The target is a HicB-like antitoxin domain-containing protein from Candidatus Curtissbacteria: MKFVSDQYTFRVIFESDEGGYHAYVPVLVGCHTWGKTLEEVRENIREAIKSHVGSLIKDGQKVPAEIGFEGLEIFSANELQSPRA

The starting binder is a nanobody, numbered sequentially rather than by an antibody scheme: QVQLQESGGGLVQAGGSLRLSCATSTHLSGGYFMAWFRQAPGKEREFVAVLDWSGRYTDYANSVKNRFTISRDNAKNTVYLQMNSLKPEDTAVYYCAATDGSRSAAFDGDYDNWGQGTQVTVSS

This is the structural model for those sequences.
Amino acid sequence: MKFVSDQYTFRVIFESDEGGYHAYVPVLVGCHTWGKTLEEVRENIREAIKSHVGSLIKDGQKVPAEIGFEGLEIFSANELQSPRA
Amino acid sequence: QVQLQESGGGLVQAGGSLRLSCATSTHLSGGYFMAWFRQAPGKEREFVAVLDWSGRYTDYANSVKNRFTISRDNAKNTVYLQMNSLKPEDTAVYYCAATDGSRSAAFDGDYDNWGQGTQVTVSS
């Protein structure tokens, strides 16, 4: 498998979880961590990703790639009001 | 330091079911992950399933997905692995492991605490 970029992107989901935060990477099975602060869990998940990807490469396995896009759609309160009849 | 003790292993026919138990020496709380790994003779120990302390987050190796279920019982400080539709290739020593959440939960090198293992043998 040839690399077509020197960058890799992984979506990370961060959620509040009793006294801290849980983070996981949907395309990397088992890549989960926890931290007391958002800064801590962000550092932890970055290290977990590096270790996980390193292990995949060592074992000769493919590194999963993200396909698709995420966006944010912003609405004003006026846009969300019902039209007048 | 948490101590872990597995039980429930045994001999079962293909297609059968077993439930493994992992008793913990203390209640585990926020930030801990509990996992099952297995090691067949002559092979490296491999990830099977993981569950966070809350039970809200689980993941499974593809080879066992939809056949195995990890769960816990807080009242008994016990984590379970329900194994259904067992196959001969599921034959292995199964290990329970625990780590705090500062590391990835995916690999055996990420776990600090291990049980002694319980043998599961699936006959054809």

The site on the target spans strand residues (Glu15 to Glu18, His22, Tyr24 and His32 to Trp34), a loop (Leu28 to Cys31) and a helix face running from Asn44 to Ser55. Every structure and outcome described here is computed, and none is measured. Each variant is compared with the parent, the best design up to that point.

Y57V, in CDR2, is expected to reduce affinity. The binder's Tyr57 hydrogen-bonds to the target's Glu15 and lies against Glu15, His22 and Tyr24. With valine, the complex has no reliable predicted arrangement, plausibly because this short side chain offers neither a hydroxyl nor a broad ring.

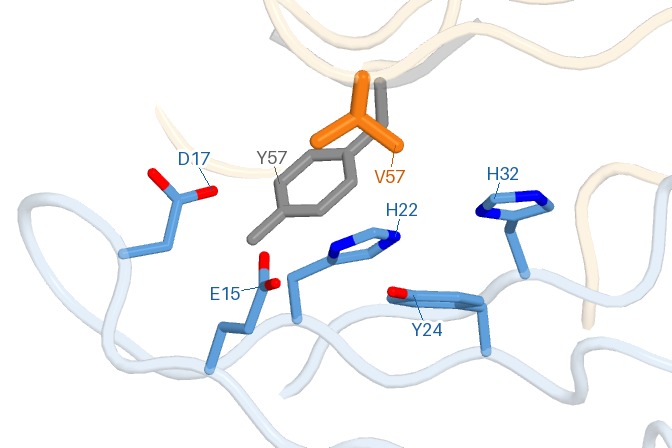
Y57V beside Glu15, His22 and Tyr24, with the old side chain gray, the new one orange and target residues blue. Dashes in these pictures mark polar contacts in a single prediction; the text counts only contacts that most of the models share.

S102L, in CDR3, leaves the prediction essentially unchanged. Serine only grazes the target's Thr33 and Asn44, and leucine adds an equally faint touch on Glu40. These polar neighbors seem to offer a hydrocarbon side chain little to bury, and the parent is kept.

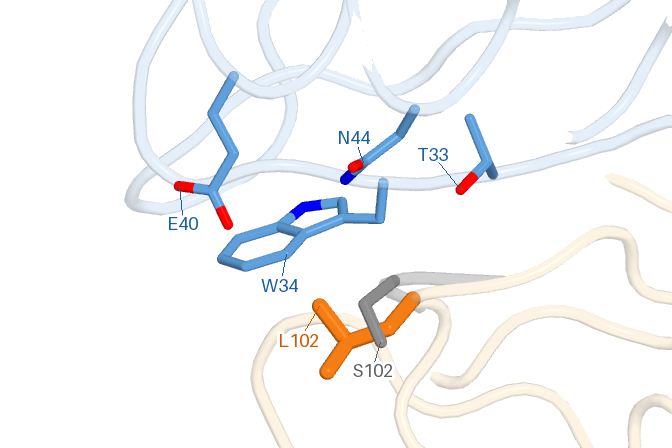
S102L near the target's Thr33, Glu40 and Asn44.

F33T, in CDR1, comes out behind in the prediction. The binder's Phe33 rests on the target's His22, His32 and Thr33, whereas the threonine variant cannot be placed with confidence. A small polar residue probably leaves this patch of strand uncovered.

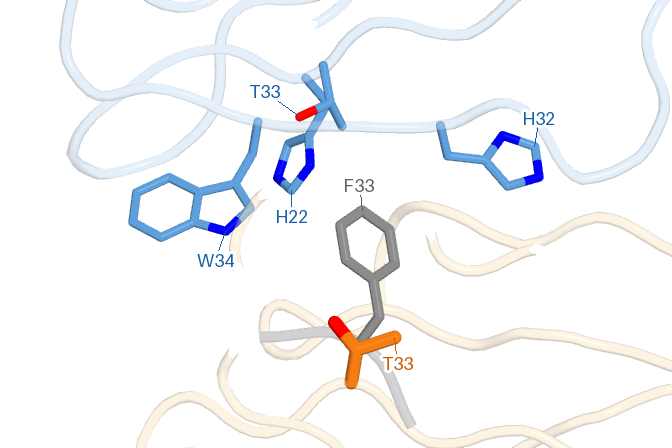
F33T with the target's His22, His32, Thr33 and Trp34.

Y57G is expected to reduce affinity. Glycine removes the whole side chain that meets the target's Glu15, His22 and Tyr24, and again no dependable binding mode emerges. Since both valine and glycine fall short, the position appears to need more reach than either provides.

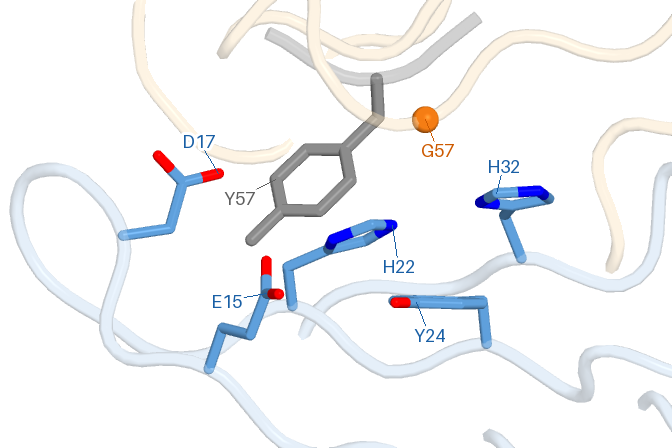
Y57G near the target's Glu15, His22 and Tyr24.

F107L, in CDR3, is expected to enhance affinity. Phenylalanine sits on His52 and Ser55 of the target helix, while leucine sits on Ser51 and His52. Elsewhere, the binder's framework Phe47 gains contact with the target's Gly30 and its Ala105 with His32, although its Gly101 loses a backbone hydrogen bond to Thr33. The smaller side chain may let CDR3 settle more closely. This variant becomes the parent.

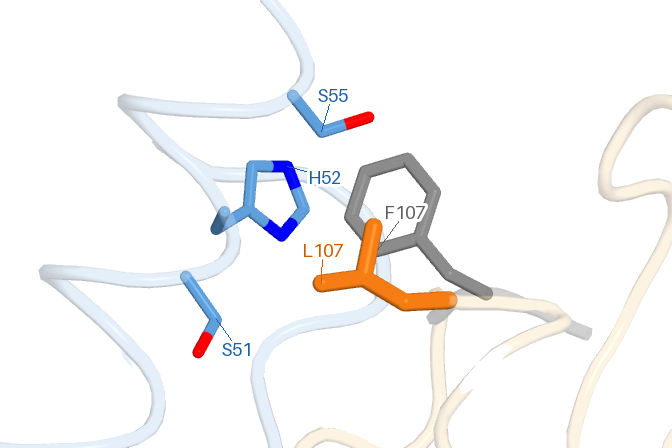
F107L against the target's Ser51, His52 and Ser55.

F33I, S104D and A105W together come out far behind in the prediction. The binder's Ile33 makes no lasting contact where phenylalanine covers the target's His22 and His32 to Trp34. Asp104 keeps serine's contact with the target's Ala48, adds Cys31 and hydrogen-bonds to His52. Trp105 spreads from His32 onto His22 and Thr33 and bonds to the target backbone. Meanwhile, the binder's Tyr57 leaves Tyr24 and its Gly101 loses the backbone bond to Trp34. The new contacts apparently do not make up for the losses, but no single edit can be blamed.

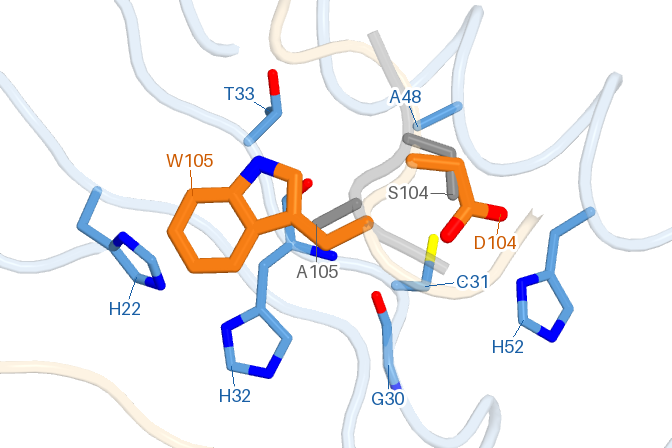
S104D and A105W among the target's His22, Cys31, His32, Thr33, Ala48 and His52.

R103L, in CDR3, is expected to reduce affinity sharply. The binder's Arg103 only brushes the target's His32 and Thr33, yet with leucine the prediction finds no convincing placement. These faint contacts do not explain so large an effect.

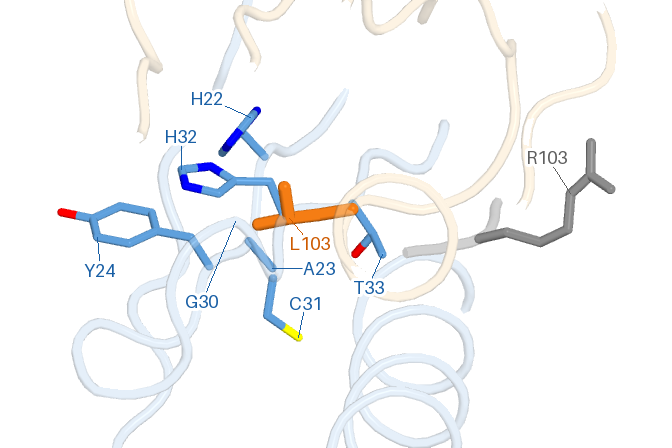
R103L laid onto the parent's pose, near the target's Tyr24, His32 and Thr33.

With S54D, in CDR2, the design comes out behind in the prediction. Serine lies lightly against the target's Asp17. Aspartate gains contact with Glu18 but brings a negative charge close to both acidic residues, so repulsion is the likely cost.

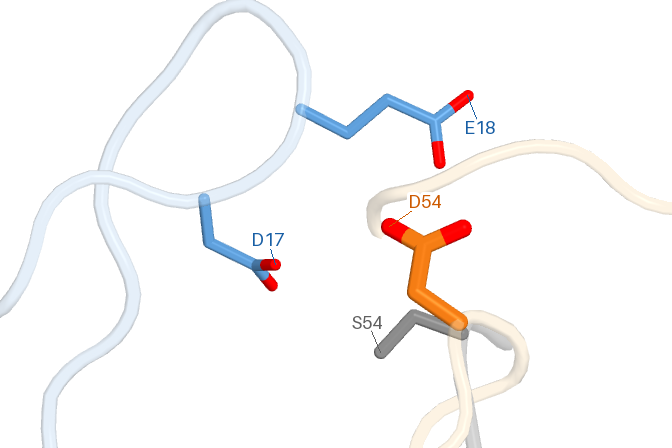
S54D beside the target's Asp17 and Glu18.

F33Y is expected to reduce affinity. Tyrosine keeps the ring contacts with the target's His22, His32 and Thr33 and adds hydrogen bonds to His22 and the Thr33 backbone, but it no longer touches Trp34. Those bonds may not repay the cost of stripping water from the hydroxyl. Together with the threonine result, this suggests a preference for a large, nonpolar ring.

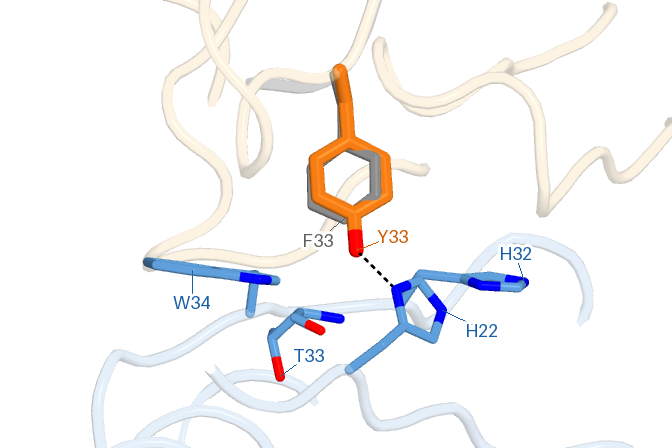
F33Y with the target's His22, His32, Thr33 and Trp34.

S104A, in CDR3, also comes out behind in the prediction. Alanine touches the target's Ala48 just as serine does, and the binder's Gly101 even regains its bond to Thr33. The contacts leave the decline unexplained, though the serine hydroxyl may help to shape the loop.

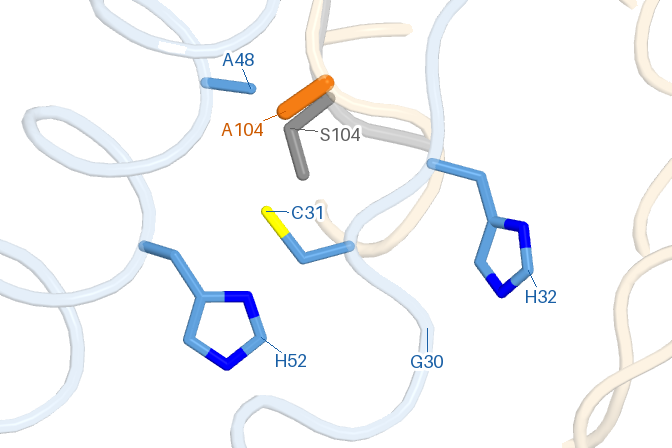
S104A near the target's His32, Ala48 and His52.

G101W, in CDR3, is expected to reduce affinity. The binder's glycine pairs with the target's Trp34 through a backbone hydrogen bond. Tryptophan replaces that bond with simple packing on Trp34, and its bulk may keep the two main chains apart.

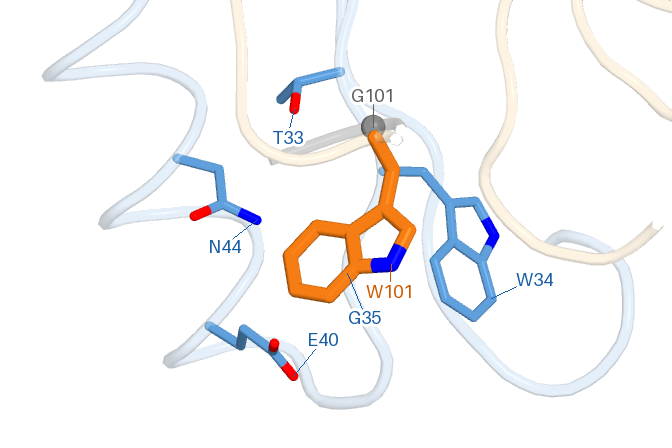
G101W next to the target's Thr33, Trp34 and Gly35.

For Y57L, the expected drop in affinity is large. Leucine is longer than valine, but it has neither a flat face for the target's His22 and Tyr24 nor a donor for Glu15, and the binder's position is again uncertain. The substitutions point to tyrosine's particular chemistry, without separating the ring's role from the hydroxyl's.

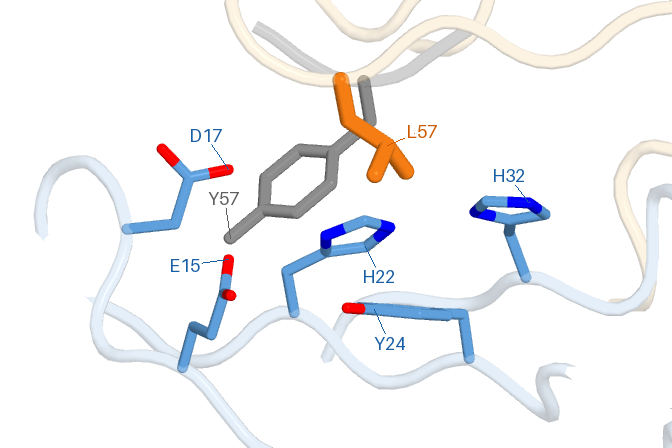
Y57L near the target's Glu15, His22 and Tyr24.

G31L in CDR1, combined with G101N and R103S, comes out behind in the prediction. The binder's Leu31 loses glycine's faint touch on the target's Trp34, and Asn101 loses the backbone bond to that residue. Ser103 only skims Thr33, and the binder's Ala105 stops packing on His32. The interface thins along this strand, although the share of each edit is unknown.

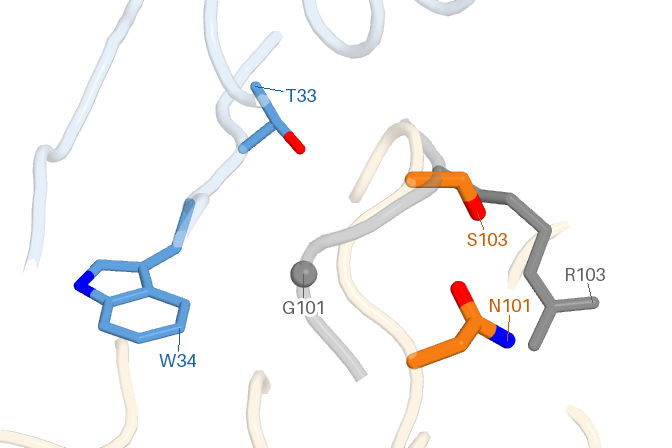
R103S and G101N near the target's Thr33 and Trp34.

A105K, in CDR3, is expected to enhance affinity. Alanine packs on the target's His32 and pairs with its backbone. Lysine keeps the packing, hydrogen-bonds to the His32 backbone and forms a main-chain bond with Gly30. The binder's Ser102 now bonds through its backbone to Thr33 and meets Asn44, and its Ser54 reaches Glu18, while Gly101 gives up its bond to Trp34. No salt bridge appears, so the gain may reflect a better-seated loop. Tryptophan makes similar bonds in the earlier combination, so these bonds alone do not ensure a gain. The lysine variant becomes the parent.

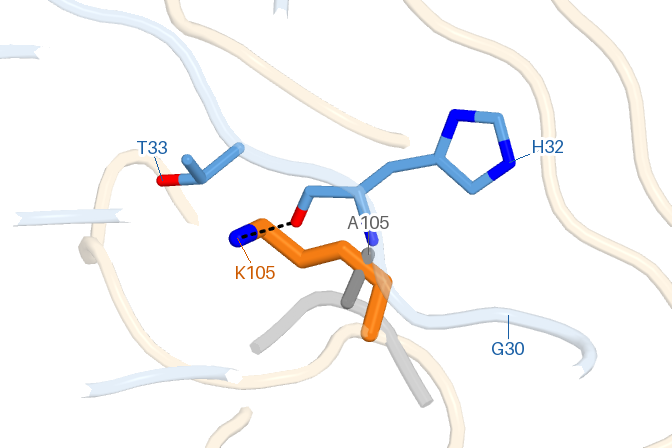
A105K with the target's Gly30, His32 and Thr33.

R103L, applied to this new parent, comes out far behind in the prediction. The binder's Arg103 now rests on the target's Ser51, and leucine once more leaves the complex without a trustworthy arrangement. The same result from different starting contacts suggests a role in loop shape or overall charge.

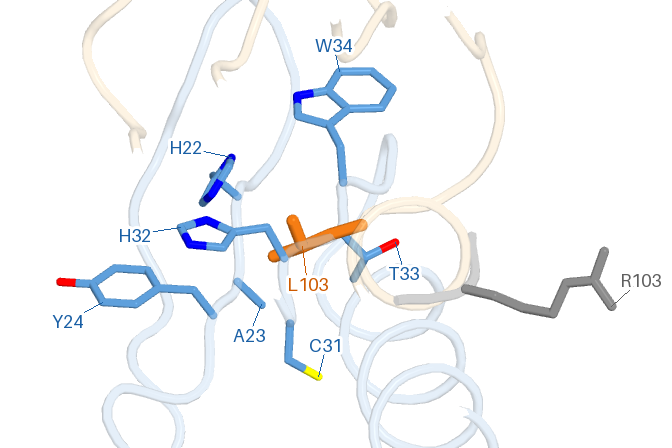
R103L laid onto the parent's pose, near the target's Cys31, His32 and Thr33.

G109S, in CDR3, makes no clear difference to predicted affinity. Neither glycine nor serine holds a contact with the target, which fits a position away from the interface. The edit is not retained.

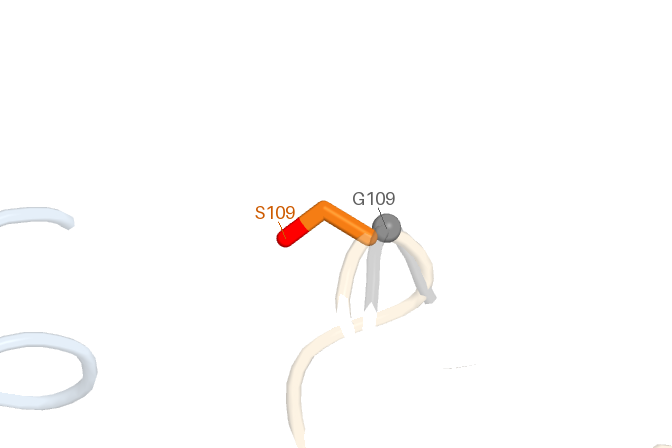
G109S, with no target residue close enough to be drawn.

S102R, R103L and D110T together are expected to reduce affinity greatly. In the parent, Ser102 engages the target's Thr33 and Asn44, Arg103 meets Ser51, and Asp110 has no persistent contact. The variant cannot be positioned reliably. R103L has that effect by itself and is the likely cause.

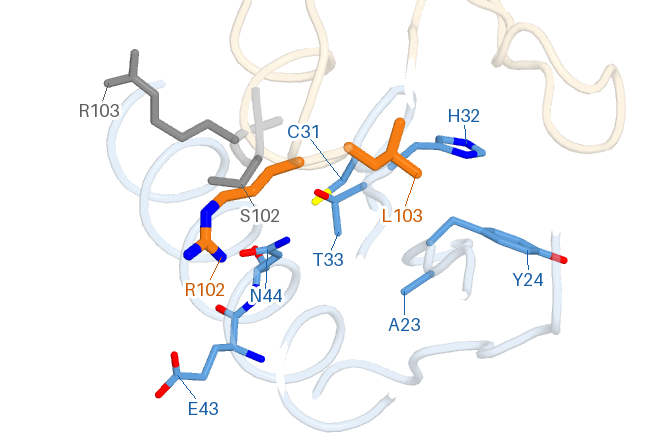
S102R and R103L laid onto the parent's pose, near the target's His32, Thr33 and Asn44.

S54N, S102R and D110T together come out ahead in the prediction. The binder's Asn54 trades serine's packing on the target's Glu18 for a hydrogen bond to Asp17, which a neutral amide can donate without the repulsion that aspartate brings. Arg102 keeps the backbone bond to Thr33 and the contact with Asn44, and extends to Glu47. Its positive charge may suit that neighbor, though no salt bridge is seen. Thr110 stays clear of the target but removes a negative charge. None of these edits is tested alone, so they share the credit and are all carried forward.

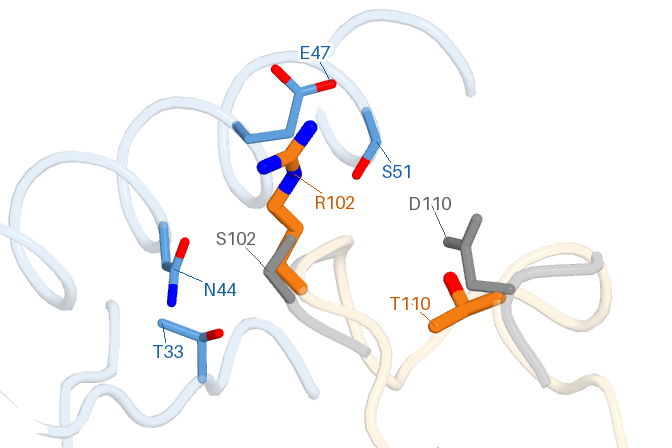
S102R and D110T, with the target's Thr33, Asn44, Glu47 and Ser51.

This last variant is the best overall. It carries S54N, S102R, A105K, F107L and D110T, has a confidently modelled interface, and comes out far ahead of the starting design in the prediction.

The final sequence is: QVQLQESGGGLVQAGGSLRLSCATSTHLSGGYFMAWFRQAPGKEREFVAVLDWNGRYTDYANSVKNRFTISRDNAKNTVYLQMNSLKPEDTAVYYCAATDGRRSKALDGTYDNWGQGTQVTVSS

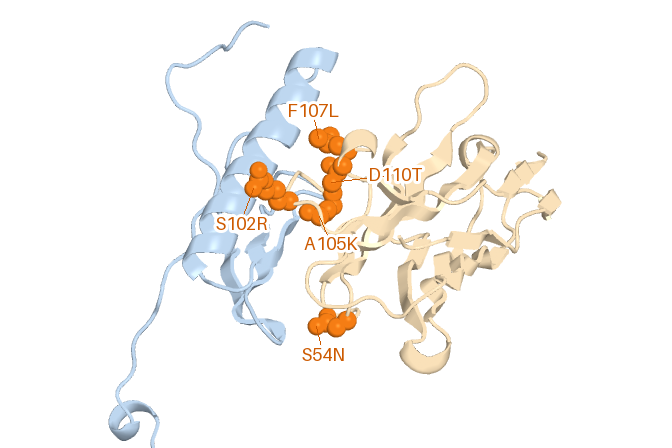
The final complex, with the target pale blue, the binder pale orange and side chains that differ from the start as orange spheres.

On the target's strands, the predictions favor aromatic side chains: tyrosine at binder position 57 for Glu15, His22 and Tyr24, and phenylalanine at 33 for His22 and His32 to Trp34. Near the target's acidic Asp17 and Glu18, they favor a neutral hydrogen-bond donor at 54, alongside the binder's Arg56, which forms a salt bridge with Asp17 in the final model. The target's Gly30 and His32 take hydrogen bonds from the binder's Asp59 and Lys105, and Gly30 also pairs with the backbone of Ala106. Toward the target helix, the favored binder residues are arginine at 103, serine at 104 (finally bonded to Gly30, Ser51 and His52) and leucine at 107, with arginine at 102 supported only in combination.

The predictions disfavor small or aliphatic replacements for the binder's Tyr57, threonine or tyrosine at 33, a negative charge at 54, bulk at 101, alanine at 104 and, most consistently, leucine at 103.